The target is the flagellar protein FliS from Caulobacteraceae.

Target sequence: MTNTAYGRASMAYRASGLLIHEPASVALALHQKLYAAVTSASLAGEQNRLDEMSSHVQTASSILTAMRMHMNFELAGPDGRQLERFYHRLQRRIVNAAMLRDGSPEWSEITGQIRGVMLGLSKATSRQH

Starting nanobody, numbered sequentially along its chain: QVQLQESGGGLVQAGGSLRLSCTASGRTFSTNNMGWFRQAPGKEREFVATVNLAVGITDYADSVKGRFTISRDNAKNTVYLQMNSLKPEDTAVYYCAASRIFRTIDLSDFRYWGQGTQVTVSS

Structure prediction before any mutation:
């Protein structure tokens, strides 16, 4: 049973290692690139630089597609399906935010969610022994 | 910048039920995980339950698994703790807590805390 303190730490590590073929550090690097692309899209949108914003959105979508292709939801169990829905929804939210006249509140929520995952992954990589 | 307000505590007989509520206000857009911790007299604060606000992934302490259910209502910025089959050892002050981390049960990862609500289970 994995409901002990070790079990909870293992669950956090499993969530951070959704990309089952890669270590948590690679997952963190991909989320860092995603965060940068979304932040750049947000900034470009605020400056009314719509072609630049669109380019950053395309980059973010490509990163999300790559991440989803490497996920193994069957090995992640019930939480894996919820995590798959998270990334699918996130991709839709990014595209929708780019279509808003004022996307700033939506961009703030999107970047907050990505950063929340990065903080968890960063904690997991510090414990890789 | 995030304020948490608990409600729903009280006195209940063993075997009974209570539902705690916690409403978040302020700059909640970067709050990703919310949950409950409890502190019994003479004991350290301990994890009870958490839920991820985006996708609903939940975690429970072994001592409450199967008896307590955490849920969320994002439209109201509220999480609930349904506590069934209560035991005297569930007696504690229950604290609502919030974290920027996507998924965690570590007390040190929770930046925002409510004032606490007393739950007393009599035998």
């Amino acid at each position: 049973m994995t409901n002990t303190a070790y079990g909870r730490a293992s669950m956090a590590y499993r969530a951070s290692g959704l990309l089952i073929h890669e270590p948590a550090s690679v997952a963190l690097a991909l989320h860092q690139k995603l965060y940068a692309a979304v932040t750049s899209a947000s900034l470009a949108g605020e400056q009314n630089r719509l072609d630049e914003m669109s380019s950053h959105v395309q980059t973010a979508s490509s990163i999300l597609t790559a991440m989803r292709m490497h996920m193994n939801f069957e090995l992640a169990g019930p939480d894996g399906r919820q995590l798959e829905r998270f990334y699918h929804r996130l991709q839709r939210r990014i595209v929708n935010a780019a279509m808003l006249r004022d996307g700033s509140p939506e961009w703030s929520e999107i970047t907050g969610q990505i950063r929340g995952v990065m903080l968890g992954l960063s904690k997991a990589t510090s414990r890789q022994h | 910048q995030v304020q948490l307000q608990e409600s729903g505590g009280g006195l209940v007989q063993a075997g009974g039920s209570l539902r705690l509520s916690c409403t978040a206000s302020g700059r909640t857009f970067s709050t990703n995980n919310m949950g409950w911790f409890r502190q019994a007299p003479g004991k350290e604060r301990e994890f009870v339950a958490t839920v991820n606000l985006a996708v609903g992934i939940t975690d429970y302490a072994d001592s409450v698994k199967g008896r307590f259910t955490i849920s969320r209502d994002n439209a109201k910025n509220t999480v609930y703790l349904q506590m069934n089959s209560l035991k005297p050892e569930d007696t504690a002050v229950y604290y609502c807590a919030a974290s920027r981390i996507f998924r965690t049960i570590d007390l040190s990862d929770f930046r925002y805390w409510g004032q606490g609500t007393q739950v007393t289970v009599s035998s």

All structures and effects described here are unverified predictions, computed from a structural model rather than measured.

The first step, Asp109 to Gly in the binder's CDR3 loop, produces much looser predicted binding than the starting design, which serves as the parent sequence until an edit improves on it. Asp109 lies against target Lys123 and forms a salt bridge with it. Glycine offers neither the charge nor the surface, and also makes the backbone more flexible. Any of these could explain why the variant has no reliable placement on the target.

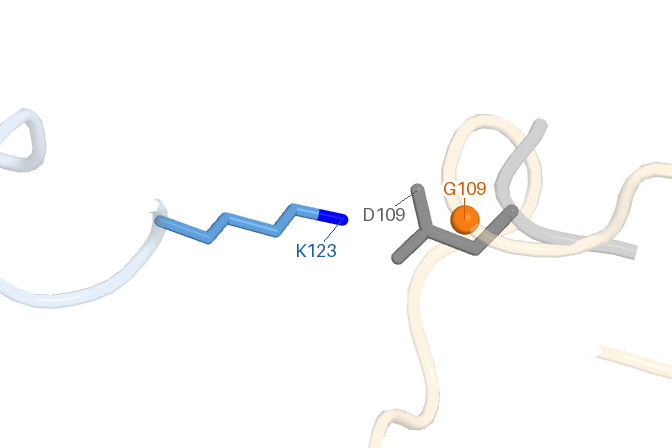
Asp109 to Gly beside target Lys123, with the old side chain in gray, the new residue in orange and the target in blue. Throughout, dashed lines are the polar contacts of just the one model drawn; a bond that most other predictions lack is treated as absent in the text.

The Phe29 to Ile variant, edited in CDR1, has about the same predicted affinity as the parent sequence. Phe29 rests on target Ser108, while isoleucine touches both Ser108 and Glu109. The aromatic ring appears dispensable, yet reaching another target residue brings no evident gain, so Phe29 stays.

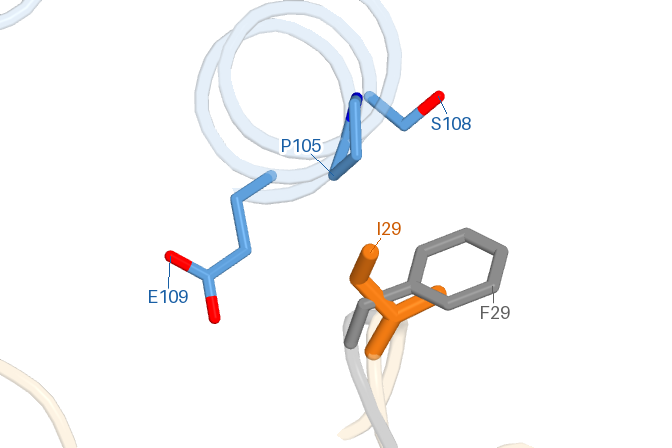
Phe29 to Ile, with target Pro105, Ser108 and Glu109.

With Ile105 to Arg in CDR3, the binder is predicted to associate far less readily than the parent sequence. Ile105 has no lasting contact with the target, so the contacts do not explain why the variant fails to settle into a clear pose. Perhaps the isoleucine helps shape the loop in a way that a long, charged side chain cannot.

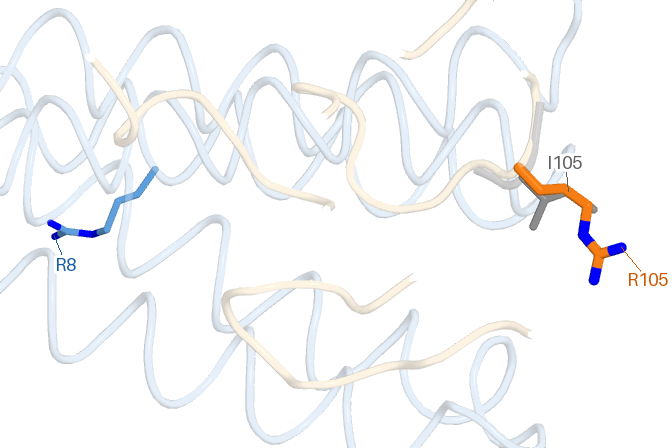
Ile105 to Arg, with target Arg8.

Carrying Arg103 to Glu, also in CDR3, the binder is expected to attach much less firmly. Arg103 forms a salt bridge with target Asp79, and the variant yields no dependable model of the complex. Reversing the charge would put one carboxylate opposite another, probably turning an attraction into a repulsion. The parent sequence keeps its arginine.

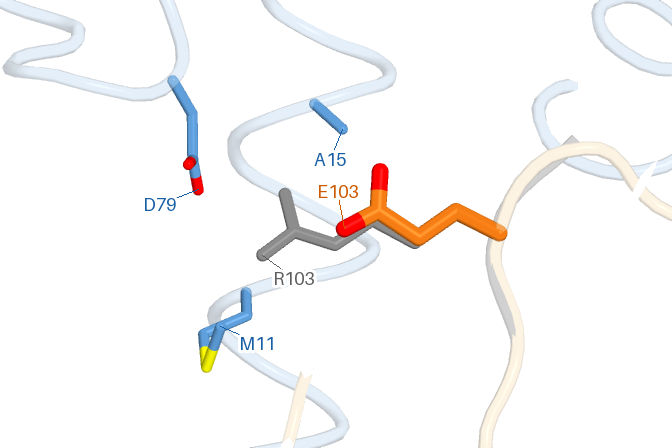
Arg103 to Glu laid onto the earlier design's pose, with target Met11, Ala15 and Asp79.

The next step, Ile57 to Leu in CDR2, gives a variant modelled to bind more strongly than the parent sequence. Both side chains sit against target Asp79, Gln82 and Leu83, but the binder's pose shifts. Leucine has the same size as isoleucine and branches one carbon farther from the backbone, so the gain may come from a better fit to the same patch of helix. This variant becomes the parent sequence.

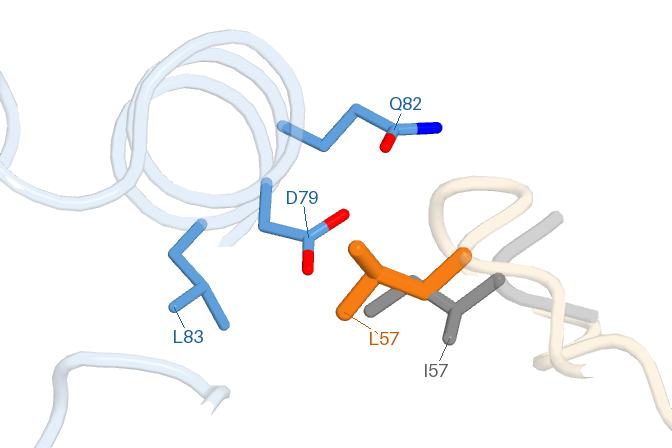
Ile57 to Leu, with target Asp79, Gln82 and Leu83.

Predicted affinity after Ala54 to Thr stands far below that of the new parent sequence. In CDR2, Ala54 nestles against target Phe86 while its backbone forms a hydrogen bond with target Arg89. With threonine, the binder cannot be placed with any certainty. A backbone this near the target plausibly leaves room for a methyl group but not for a branched, polar side chain, and the edit is dropped.

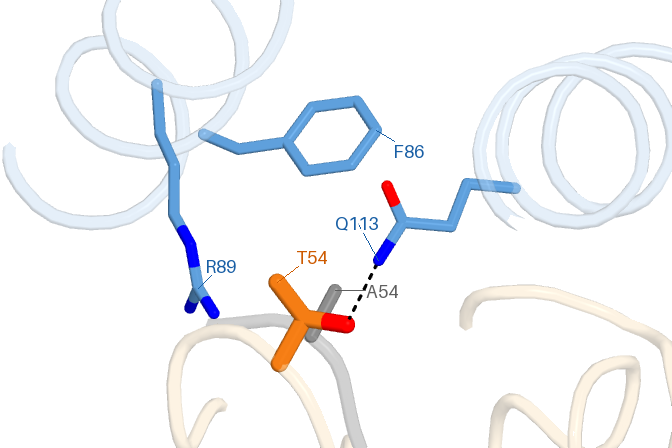
Ala54 to Thr, with target Phe86, Arg89 and Gln113.

Gly56 to Lys in the binder's CDR2 produces tighter predicted binding than the parent sequence. Position 56 makes a backbone hydrogen bond to target Gln82 both before and after, while the neighboring binder residue Val55 loses its own backbone bond to Gln82. These contacts do not account for the gain. Lysine might restrain a flexible turn or offer Gln82 more surface, but it shows no salt bridge. The edit is carried forward alongside Leu57.

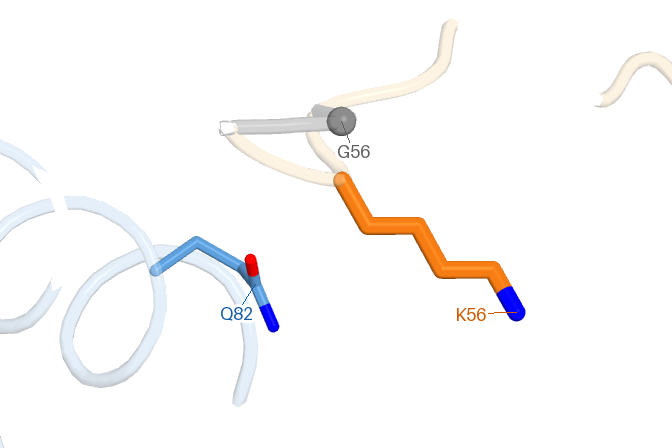
Gly56 to Lys, with target Gln82.

The computed affinity of the Asn32 to Ile variant is much lower than that of the parent sequence. Asn32, in CDR1, forms a hydrogen bond to the backbone of target Gly112, where the lack of a side chain leaves the helix unusually accessible. Isoleucine's side chain cannot make such a bond, which may be why no convincing bound arrangement emerges. Asn32 is retained.

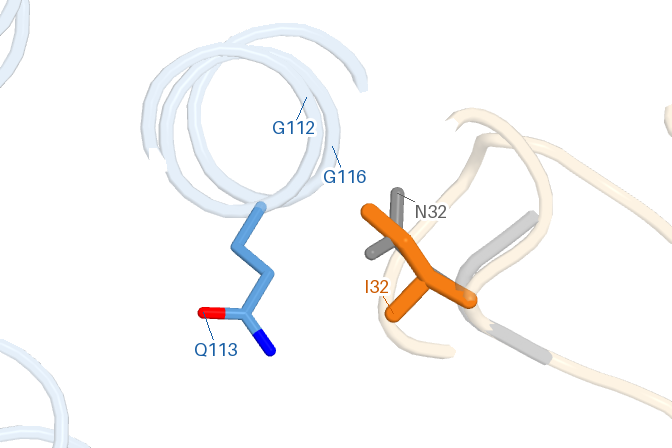
Asn32 to Ile laid onto the earlier design's pose, with target Gly112, Gln113 and Gly116.

The Arg103 to Lys variant is predicted to associate less readily than the parent sequence. Lysine preserves the salt bridge with target Asp79, and the penalty is milder than it is for glutamate. Positive charge thus seems to be only part of the requirement. Arginine's longer reach and flat guanidinium group, which can donate several hydrogen bonds, probably suit this site better, and it stays.

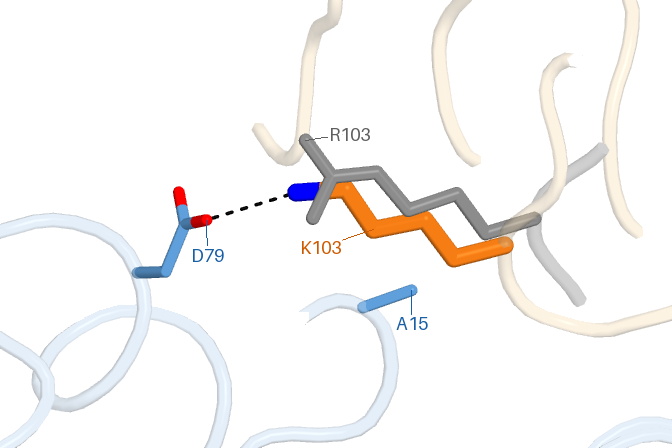
Arg103 to Lys, with target Ala15 and Asp79.

Carrying Phe102 to Tyr in CDR3, the binder is expected to hold the target far less firmly. Phe102 fits against target Leu83, Phe86 and Val117, and its backbone forms a hydrogen bond with that of target Gly116. Tyrosine adds only a hydroxyl, yet leaves the pose unresolved. In such nonpolar surroundings, that group would likely be cramped or stripped of water without gaining a partner. The edit is set aside.

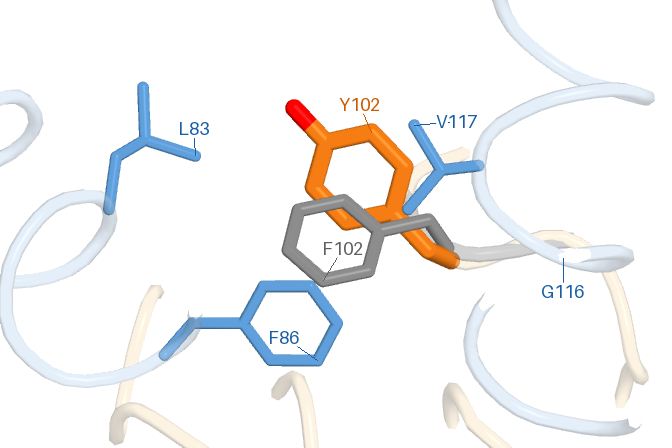
Phe102 to Tyr laid onto the earlier design's pose, with target Leu83, Phe86, Gly116 and Val117.

Back in CDR1, Asn32 to Gln gives a variant modelled to bind much less strongly than the parent sequence. Glutamine leans on target Gln113, and the hydrogen bond to the Gly112 backbone is gone. The amide group is the same but sits one methylene farther out, suggesting that this bond needs a particular reach as well as suitable chemistry.

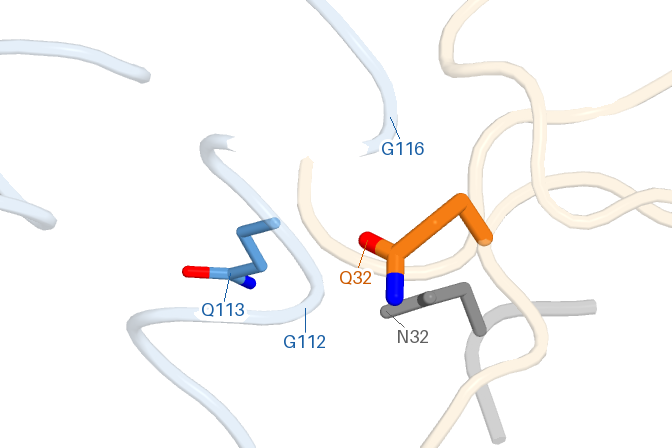
Asn32 to Gln, with target Gly112, Gln113 and Gly116.

After Asn32 to Thr, computed affinity stands far below that of the parent sequence. Threonine likewise trades the bond to target Gly112 for contact with Gln113. Its hydroxyl can donate a hydrogen bond, but lies closer to the binder's backbone than asparagine's amide does and may fall short. Being small and polar is apparently not enough, so Asn32 remains.

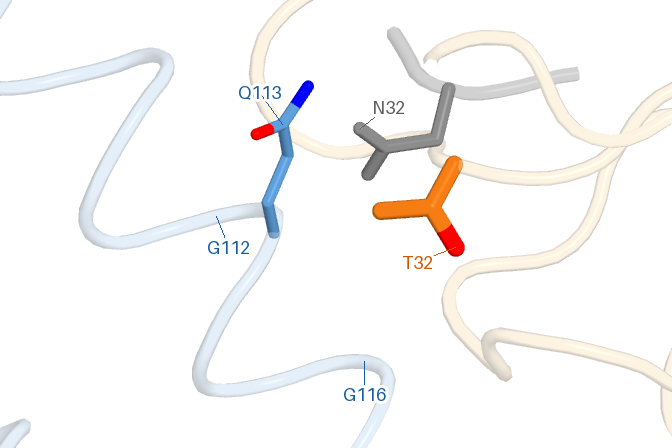
Asn32 to Thr, with target Gly112, Gln113 and Gly116.

Phe102 to Leu, compared with the parent sequence, produces far looser predicted binding. Where phenylalanine engages target Leu83, Phe86 and Val117, the leucine variant finds no well-defined position. Leucine is still hydrophobic, but it is smaller and has no flat ring. Together with the tyrosine result, this points to a site that selects for phenylalanine's shape as well as its nonpolar character.

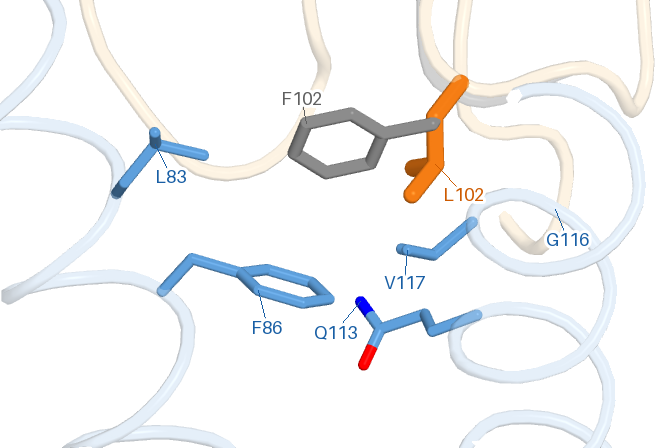
Phe102 to Leu laid onto the earlier design's pose, with target Leu83, Phe86, Gln113, Gly116 and Val117.

The Ile101 to Gln variant's modelled affinity is much lower than that of the parent sequence. Ile101, in CDR3, makes hydrophobic contact with target Leu119, and with glutamine there is no trustworthy picture of the complex. A flexible polar amide is presumably a poor cover for a leucine side chain. The parent sequence is unchanged.

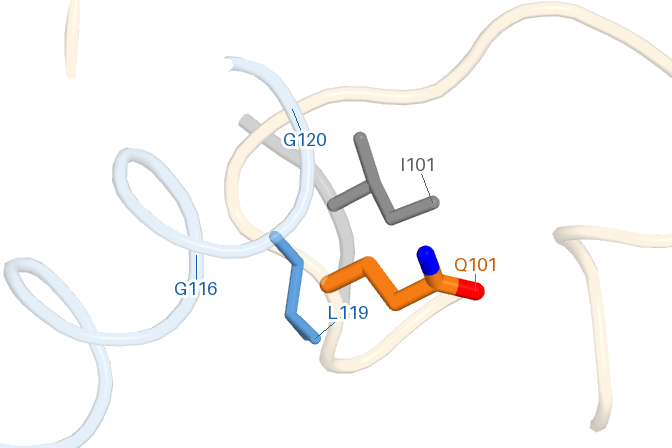
Ile101 to Gln laid onto the earlier design's pose, with target Gly116, Leu119 and Gly120.

With Arg100 to Glu in CDR3, the binder is predicted to associate more readily than the parent sequence. Arg100 holds its positive charge close to that of target Arg115. After the edit the pose shifts, and glutamate only grazes target Arg115, Gly116 and Leu119. Since no salt bridge appears, relief of repulsion is a likelier explanation than a strong new contact. Glu100 joins Lys56 and Leu57 in the parent sequence.

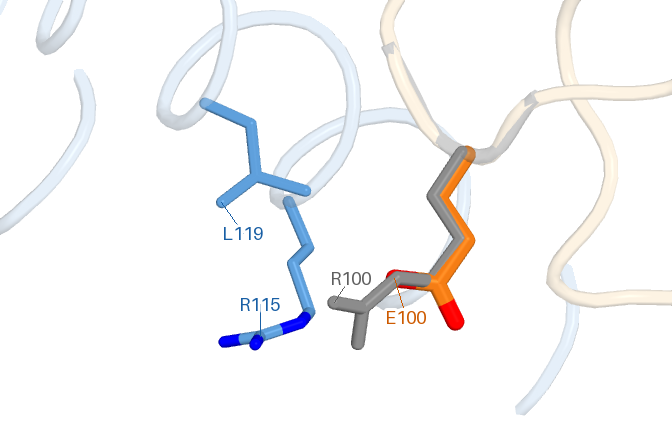
Arg100 to Glu, with the old binder laid onto the new pose beside target Arg115 and Leu119.

Carrying Asn32 to His, the binder is expected to attach much less firmly. Histidine loses the bond to target Gly112 and makes no stable contact of its own. The binder also moves, so that its Phe29 leaves target Ser108 and Glu109 and its Val55 leaves target Arg85. The bulkier ring seems unable to reproduce asparagine's geometry, with consequences that reach a second loop. The edit is not kept.

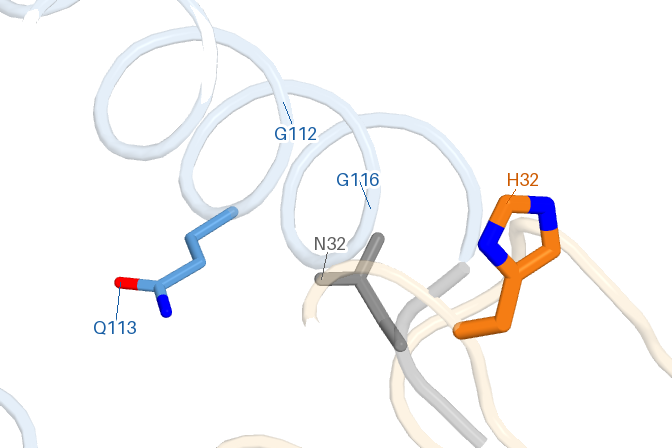
Asn32 to His, with target Gly112, Gln113 and Gly116.

Phe29 to Asp gives a variant modelled to bind about as strongly as the parent sequence. Phe29 at this point lies against both Ser108 and Glu109 of the target. In a shifted pose, aspartate forms a hydrogen bond with Ser108 and still touches Glu109. The new bond may be offset by placing two acids together, or, as the isoleucine result also suggests, this position may simply contribute little. Phe29 stays.

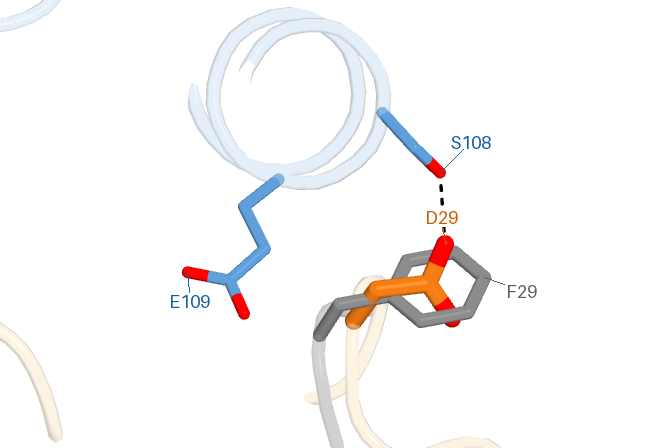
Phe29 to Asp, with target Ser108 and Glu109.

Predicted affinity after Thr104 to Val in CDR3 stands far below that of the parent sequence. Thr104 merely brushes target Lys123, so its contacts do little to explain why the variant has no secure pose. Valine has almost the same shape, with a methyl in place of the hydroxyl. One possibility is that the hydroxyl helps hold the loop in its binding conformation. The threonine is retained.

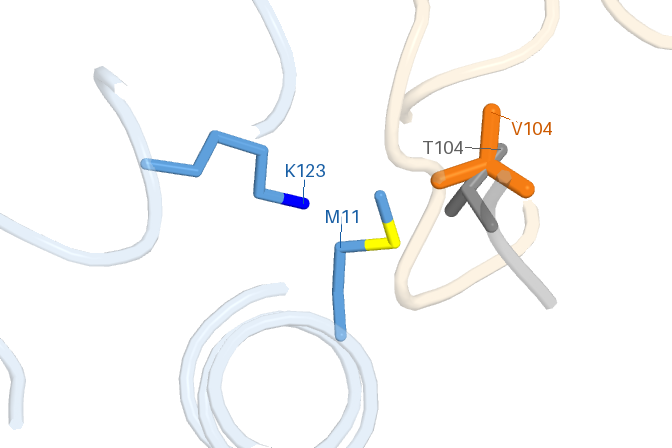
Thr104 to Val laid onto the earlier design's pose, with target Met11 and Lys123.

The best design overall combines Gly56 to Lys, Ile57 to Leu and Arg100 to Glu. It is predicted to bind far better than the starting nanobody, and its interface is modelled with confidence.

Final sequence: QVQLQESGGGLVQAGGSLRLSCTASGRTFSTNNMGWFRQAPGKEREFVATVNLAVKLTDYADSVKGRFTISRDNAKNTVYLQMNSLKPEDTAVYYCAASEIFRTIDLSDFRYWGQGTQVTVSS

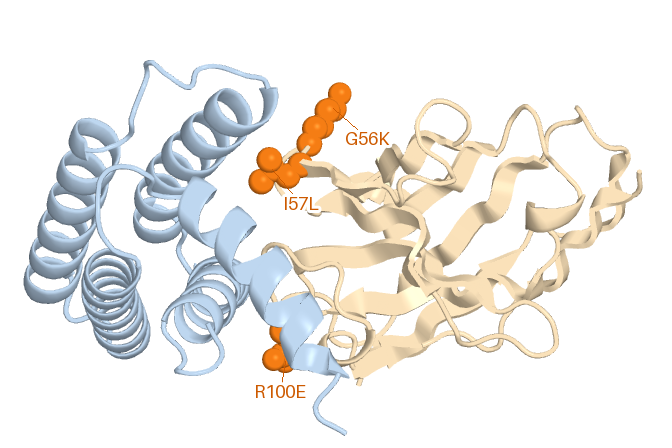
The whole final complex, with the target in pale blue, the binder in pale orange and the side chains that differ from the start as orange spheres.

Against these FliS helices, the predictions favor a closely fitted hydrophobic center in CDR3. That means phenylalanine at binder position 102, which in the final design meets target Leu18, Leu83, Phe86 and Val117, and a nonpolar side chain such as isoleucine at 101, against target Leu119. Around this center they favor complementary charges: arginine at 103 for target Asp79, and aspartate at 109 for target Lys123. Binder Asp106 also pairs with Lys123, though no edit tests it. At 100, near target Arg115, glutamate is preferred to arginine.

In CDR1, the predictions favor asparagine at 32, the only residue tried there that bonds to the backbone of target Gly112, whereas position 29 accepts aromatic, aliphatic or acidic side chains. In CDR2, they favor a small alanine at 54 against target Phe86, lysine over glycine at 56 beside target Gln82, and leucine over isoleucine at 57 against target Asp79 and Gln82.

They disfavor adding bulk at 54, adding polarity at 101 or 102, replacing the ring at 102, and disturbing the salt bridges at 103 and 109. Binder Thr104 and Ile105 are also best preserved, because the one substitution tried at each carries a large predicted cost even though neither residue has much contact with the target.